# Fitting a helical minibinder to RsfS

The target is the ribosomal silencing factor RsfS from Haemophilus influenzae: MALVEFLMETLDGLKGTDIVHFDVRGKSSITDNMIICTGTSSRQVSAMADNLITECKKAGFETFGEEGKNTADWIVVDLGQAIVHIMQRDAREMYQLEKLWA

The starting binder has 63 residues: MLEELEKLIKEIEKELEEAKKALNEWYESTDEIDHLVEAIYKFGIIMLKLAKKRVEKAKEANQ

Predicted starting complex, target first:
């Protein structure tokens, strides 16, 4: 899927780590794909989210919303057919969201 | 529908903040179950907020 490939490549270029993709069709009604990425600090997580949104708009992908900027330990960007979770390592390990989709 | 979702989101956020404050005041040791409960609440709040924004966007686009 072009959107998922674009998101994975963009997050990698923004120095995100441990980038994982889950096909959640049949498990979630809100989207088809979940992508999880790790940032090293709240500053990097916030910058990654801002840059991801900018790059998506440049590439012609619509953005539907963003949540979590206030604390920036876990930011969620809604691209419609994919939702991207950008998390600090501590938050990602603590919450273990991947278990919801395993 | 949108107004009802906004009220629900605000109430869940308030309940989560109160729970986090209580945990900080009474219990500082990390418990994986407590963090999982928090993650489920935060995930639910985030998903509801995103769903609301999608509905608003769809109504504006008349589709």
């Amino acid at each position: 899927m072009a959107l998922v490939e674009f998101l994975m490549e963009t997050l990698d270029g923004l120095k995100g780590t441990d980038i994982v993709h889950f096909d959640v069709r049949g498990k979630s009604s809100i989207t088809d794909n979940m992508i999880i990425c790790t940032g090293t600090s709240s500053r990097q997580v916030s910058a990654m989210a801002d840059n991801l949104i900018t790059e998506c708009k440049k590439a012609g992908f619509e953005t539907f919303g963003e949540e979590g900027k206030n604390t920036a330990d876990w930011i969620v960007v809604d691209l419609g057919q994919a939702i991207v979770h950008i998390m600090q390592r501590d938050a990602r390990e603590m919450y273990q969201l991947e278990k919801l989709w395993a | 529908m949108l107004e009802e979702l906004e009220k629900l989101i605000k109430e869940i956020e308030k309940e989560l903040e109160e729970a986090k404050k209580a945990l900080n005041e009474w219990y500082e040791s990390t418990d994986e179950i407590d963090h999982l409960v928090e993650a489920i609440y935060k995930f639910g709040i985030i998903m509801l907020k995103l769903a609301k924004k999608r509905v608003e966007k769809a109504k504006e686009a008349n589709q």

The target's site spans strands bearing hydrophobic Phe64, Trp74, Val76 and Ile83 beside acidic Glu67 and Asp78, loops carrying Ile30 and Glu62, and a mostly helical stretch from Met94 to Trp101. All structures and binding effects here are computed, with none tested experimentally.

Each trial mutates the baseline, the best binder so far, and only improvements carry forward.

## The binder's second helix

Trial 1. The starting binder has no reliable placement on RsfS, so its contacts are unknown. Does E38Y + K42F + L50K, all in helix 2, make it bind better?

Prediction: No, it binds worse. The placement stays uncertain, though a charge replacing leucine may interrupt a hydrophobic face.

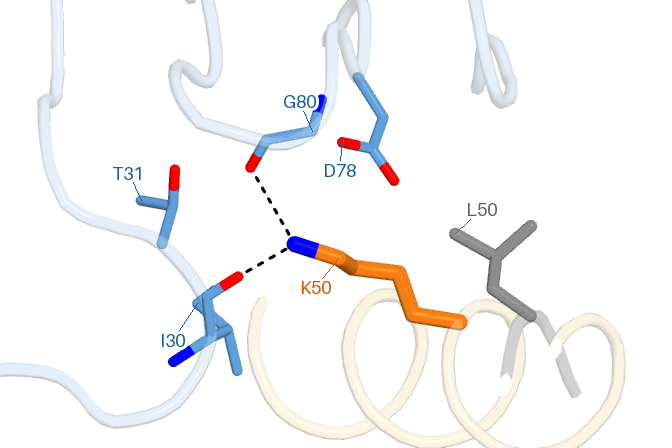
L50K, with the old binder overlaid on the new pose, shows the old side chain in gray, the new in orange, and target Ile30, Thr31, Asp78 and Gly80 in blue. The close-ups each come from a single predicted structure, whose polar contacts are dashed; some don't hold up in repeat predictions, and the text doesn't count them.

Trial 2. Does removing two charges with E38T + K42M tend to improve or spoil binding?

Prediction: It tends to spoil it. No dependable pose emerges, and threonine's reluctance to form helices is one possible cost.

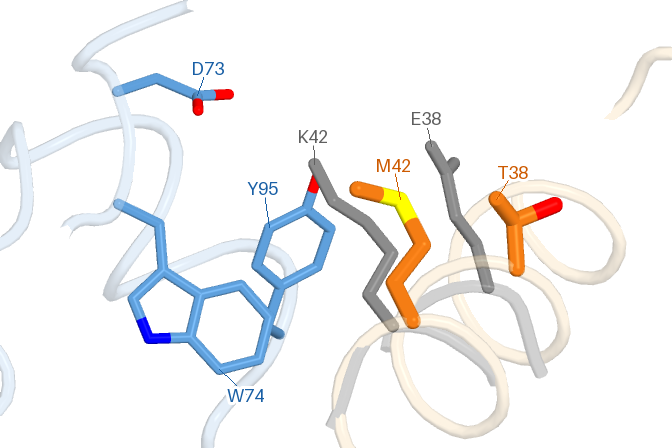
E38T + K42M is shown with target Asp73, Trp74 and Tyr95.

Trial 3. Is the interaction likely to be reinforced by F43L + L50W + R54N, which moves aromatic bulk along helix 2 and removes a positive charge?

Prediction: No, it is likely undermined. There are no trustworthy contacts to say why.

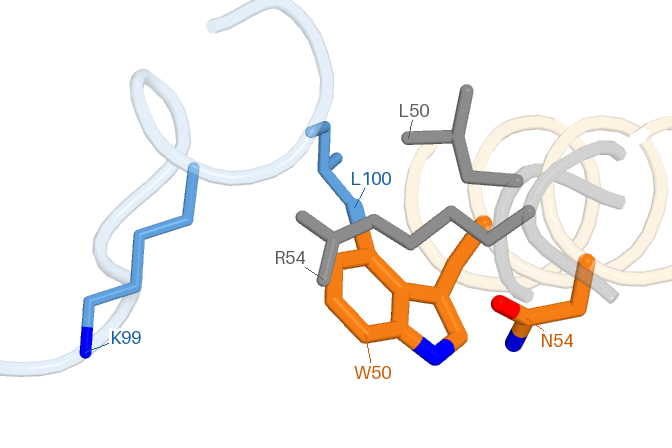
L50W + R54N appears with target Lys99 and Leu100, the old binder overlaid on the new pose.

Trial 4. M47I + K57H replaces two long, flexible side chains with stiffer ones. Is that harmful or helpful?

Prediction: Neither, apparently. The binder still has no settled position.

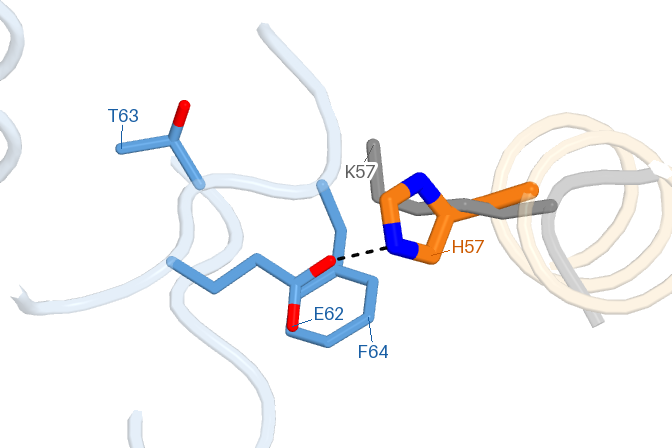
K57H is shown with target Glu62, Thr63 and Phe64.

Trial 5. What consequence does the conservative set Y27F + I46V + R54K, spanning both helices, have for binding?

Prediction: Binding becomes weaker. Preserving charge and general character is evidently no guarantee, though the cause is unresolved.

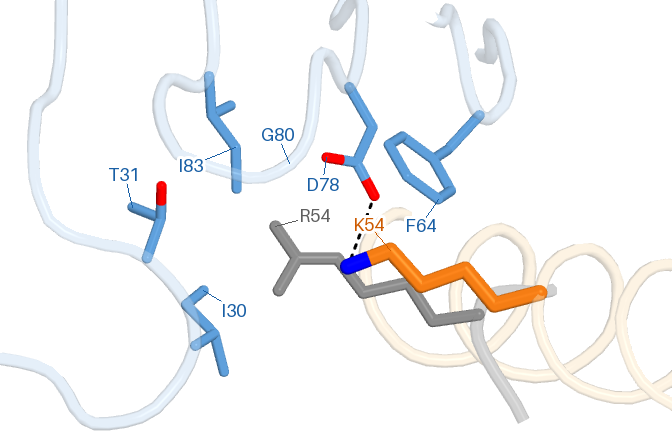
R54K is shown with target Ile30, Phe64, Asp78 and Gly80.

## The binder's loop and the face beyond it

Trial 6. Does E32D + E38Y + K57D, which shortens a loop side chain, adds a ring and reverses a charge, give better binding?

Prediction: No, binding is worse. Aspartate might be unwelcome near the target's acidic residues, but no firm pose confirms this.

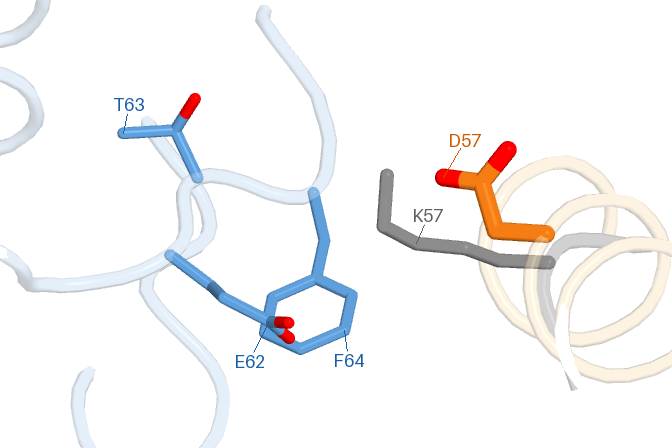
K57D is shown with target Glu62, Thr63 and Phe64.

Trial 7. A39F + R54K enlarges a small helix 2 residue and again swaps arginine for lysine. Does it tend to improve or spoil binding?

Prediction: It tends to spoil it. Without a clear pose, crowding by the ring and loss of arginine are both plausible reasons.

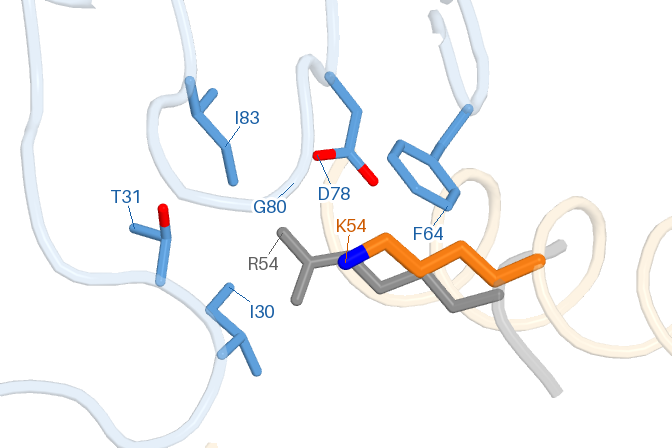
R54K appears with target Ile30, Phe64, Asp78 and Ile83.

Trial 8. Is E32Y + H35M + L36V + A51L, which makes the loop and helix 2 more hydrophobic overall, likely to reinforce the interaction?

Prediction: No, it is likely undermined slightly. The added hydrophobic surface does not settle the binder anywhere.

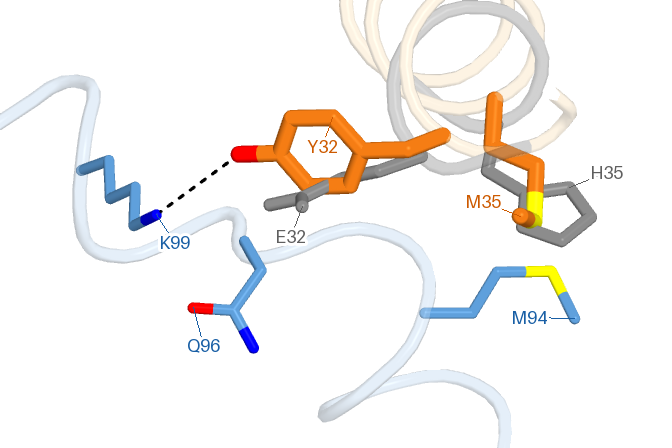
E32Y + H35M is shown with target Met94, Gln96 and Lys99.

Trial 9. Is H35W + K42W + R54V, bringing two tryptophans and a valine to helix 2, harmful or helpful?

Prediction: Harmful, apparently. The large rings may lack room, although the placement remains doubtful.

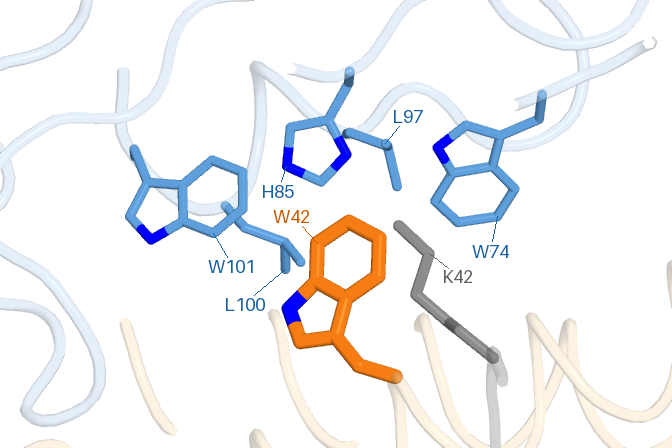
K42W appears with target Trp74, His85, Leu97, Leu100 and Trp101, the old binder overlaid on the new pose.

Trial 10. I46Y + K57N adds a ring midway along helix 2 and removes a charge near its end. What happens to binding?

Prediction: It is essentially unchanged, and the pose is still undefined.

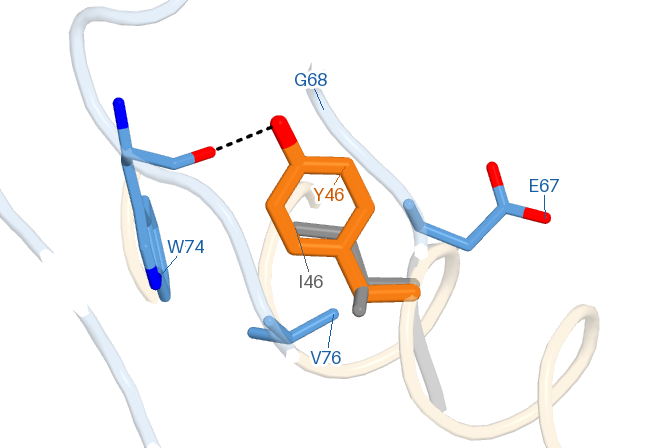
I46Y is shown with target Glu67, Gly68, Trp74 and Val76.

Trial 11. F43S + R54L makes a hydrophobic position polar and a charged one hydrophobic. Does the binder bind better?

Prediction: No, it binds worse. Contacts offer no explanation, but every set so far that replaces binder Phe43 or Arg54 loses ground.

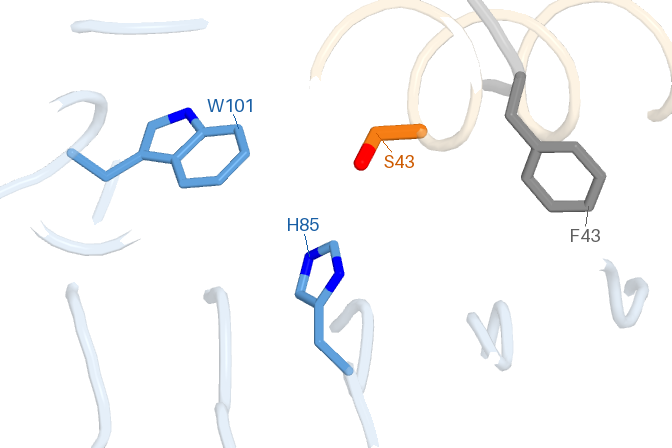
F43S appears with target His85 and Trp101, the old binder overlaid on the new pose.

Trial 12. L2I + L36V + A39G + E60A trims two side chains early in helix 2 and alters both ends of the binder. Does it tend to improve or spoil binding?

Prediction: It tends to improve it greatly, and this becomes the baseline. A well-defined pose appears, with binder Val36 grazing target Met94, Tyr95 and Gln96, and binder Gly39 just reaching target Trp74, Tyr95 and Leu97. Binder Ile2 and Ala60 make no lasting contact.

Less bulk probably lets helix 2 lie against the target. Since L36V also appears in trial 8 without a gain, glycine is the tempting explanation, but no mutation is isolated.

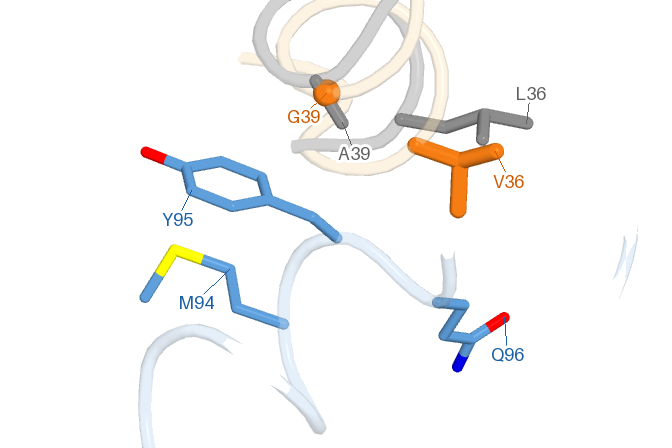
L36V + A39G is shown with target Met94, Tyr95 and Gln96.

## The flanks of the interface

Trial 13. Binder Trp26, in helix 1, and Asp31, in the loop, have no consistent target partners. Is W26F + D31E likely to reinforce the interaction?

Prediction: Yes, slightly, and both mutations join the baseline. Neither new residue engages the target, and binder Leu50 loses its packing against target Val76 and Ile83, so the contacts leave the gain unexplained.

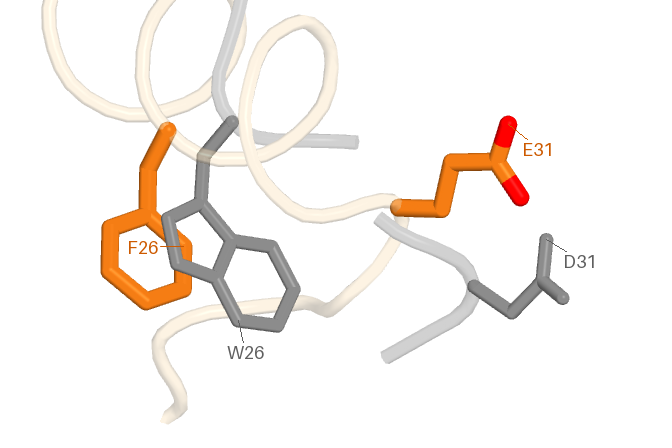
W26F + D31E is shown, with no target residue near enough to draw.

Trial 14. Binder His35 rests on target Met94, and binder Ala51 brushes target Ile30. Binder Lys57 lies against target Glu62 and Phe64, forming a salt bridge with the former and a hydrogen bond to the target's Thr63 backbone. Is H35F + A51M + K57N harmful or helpful?

Prediction: Neither, apparently, so the baseline stands. The new Phe35 keeps target Met94, Met51 packs against target Ile30, and Asn57 trades lysine's contacts for a hydrogen bond to the target's Phe64 backbone. Binder Leu50 regains target Val76, while binder Lys42 loses target Trp74 and binder Lys53 loses its bonds to target Glu66 and Glu67. Gains and losses may cancel.

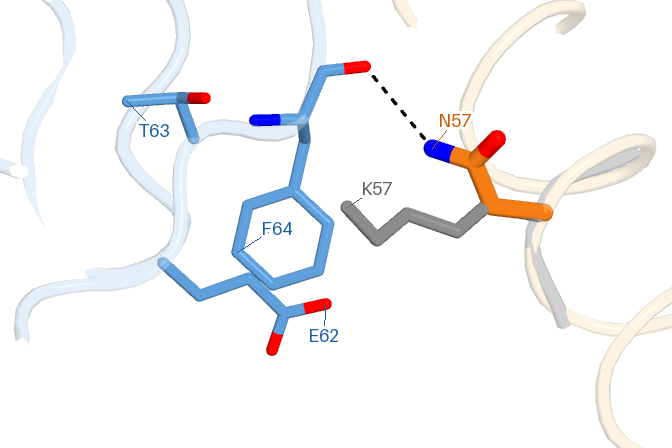
K57N is shown with target Glu62, Thr63 and Phe64.

Trial 15. In binder helix 1, Leu8 sits against target Ser29 and Ile30, while Lys20 has no regular partner. In helix 2, Ile40 meets target Leu100. What consequence does L8A + K20E + I40V have?

Prediction: Binding becomes much stronger, giving a new baseline. Ala8 and Glu20 hold no steady contact, and Val40 only skims target Leu100. Elsewhere, binder Val36 now packs against target Gln96 and binder Leu50 recovers target Val76 and Ile83, although binder Phe43 loses target Leu97. Smaller flanking side chains may let helix 2 seat better, but the credit belongs to the whole set.

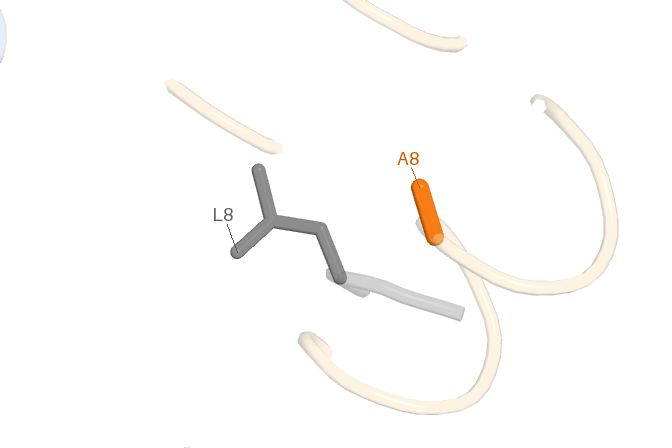
L8A appears with the old binder overlaid on the new pose and no target residue near enough to draw.

## The two ends of the contact helix

Trial 16. Binder Arg54 forms a salt bridge with target Asp78, hydrogen-bonds to the target backbone at Ile30 and Gly80, and leans on target Ile30 and Phe64. Binder Lys57 holds target Glu62, Thr63 and Phe64. Does R54S + K57V make binding better?

Prediction: No, it is far worse. Ser54 scarcely reaches target Phe64, and Val57 has no stable partner. Packing shifts along the helix too, with binder Lys42 losing target Trp74 and binder Phe43 exchanging target Leu100 for Ile30.

Short, neutral side chains presumably cannot replace the long, positive ones at this acidic edge. Because trial 14 tolerates losing Lys57, Arg54 may matter more.

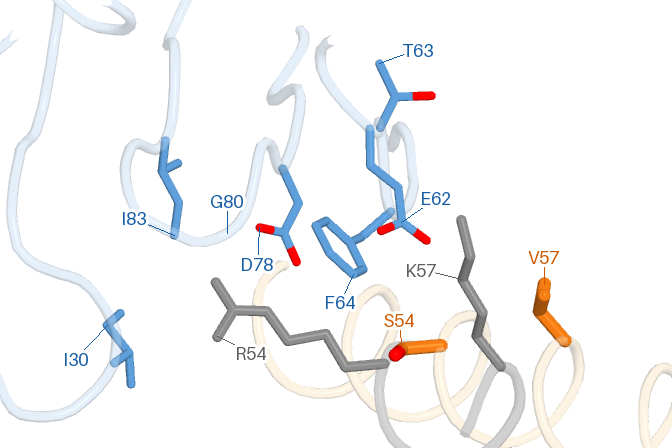
R54S + K57V is shown with target Ile30, Glu62, Phe64, Asp78 and Gly80.

Trial 17. Binder Val36 rests against target Gln96, and binder Gly39 lightly touches target Trp74, Tyr95 and Leu97. Does V36D + G39A tend to improve or spoil binding?

Prediction: It tends to spoil it. Asp36 gains a salt bridge with target Lys99, and Ala39 presses on target Tyr95. However, binder Leu50 loses target Val76, and binder Lys57 loses its hydrogen bond to target Thr63. Even a methyl group at position 39 may prop the helix away, consistent with trials 7 and 12, though the aspartate could also be responsible.

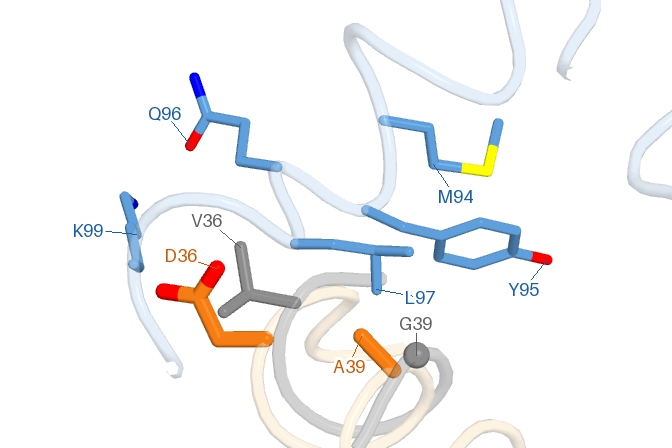
V36D + G39A is shown with target Tyr95, Gln96, Leu97 and Lys99.

Trial 18. Binder Lys7 and Ile33 make no persistent target contact, while binder His35 lies on target Met94. Is K7E + I33K + H35K likely to reinforce the interaction?

Prediction: No, it is likely undermined. Lys35 reaches both target Met94 and Tyr95, yet binder Lys57 again loses its bond to target Thr63. A charge may suit this largely nonpolar patch poorly, but the contacts give no clear answer.

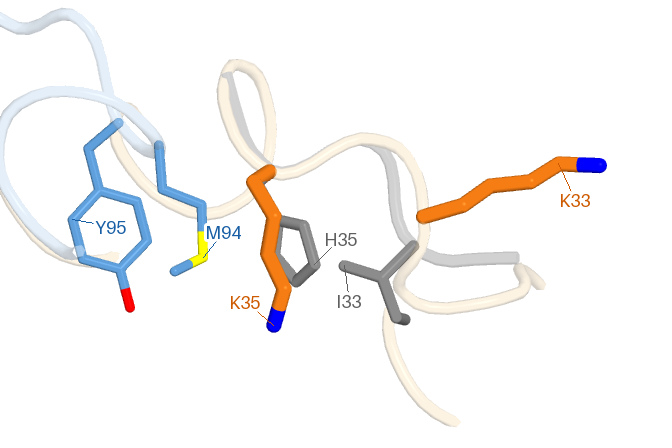
I33K + H35K is shown with target Met94 and Tyr95.

## The whole interface

The best design comes from trial 15 and is predicted to bind far better than the start. It carries L2I + L8A + K20E + W26F + D31E + L36V + A39G + I40V + E60A.

Its sequence is: MIEELEKAIKEIEKELEEAEKALNEFYESTEEIDHVVEGVYKFGIIMLKLAKKRVEKAKAANQ

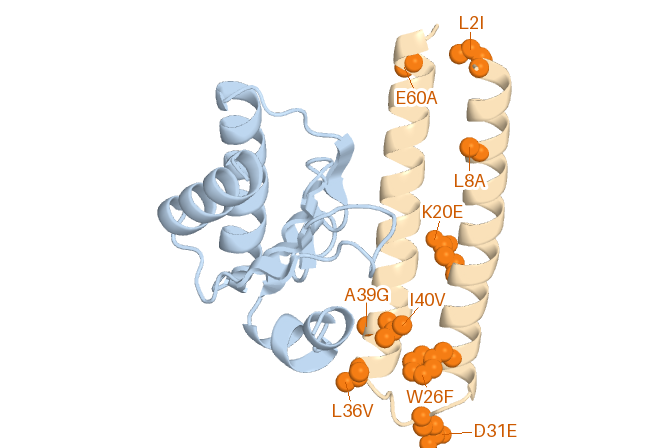
The final complex shows the target in pale blue and the binder in pale orange, with side chains that differ from the start as orange spheres.

The predictions favor a helix with a hydrophobic center. An aromatic Phe43 meets target Met34, Trp74, His85, Leu100 and Trp101, while nonpolar Ile46, Met47 and Leu50 cover the surface around target Val76 and Ile83. Nearer the binder's loop, His35, Val36, Glu38 and Lys42 line target Met94 through Gln96.

At the acidic edge, they favor long, positive side chains: binder Lys53 for target Glu67, binder Lys57 for target Glu62 and, seemingly above all, binder Arg54 for target Asp78 and the nearby backbone.

Most of these residues are present from the start, so the modeled gains appear to come from making room for them, with glycine at binder position 39, valines at 36 and 40, and alanine at 8. Although the mutations are only tried in groups, the predictions argue against bulk at 39, charge at 35, 36 or 50, and replacing the binder's Lys42, Phe43 or Arg54.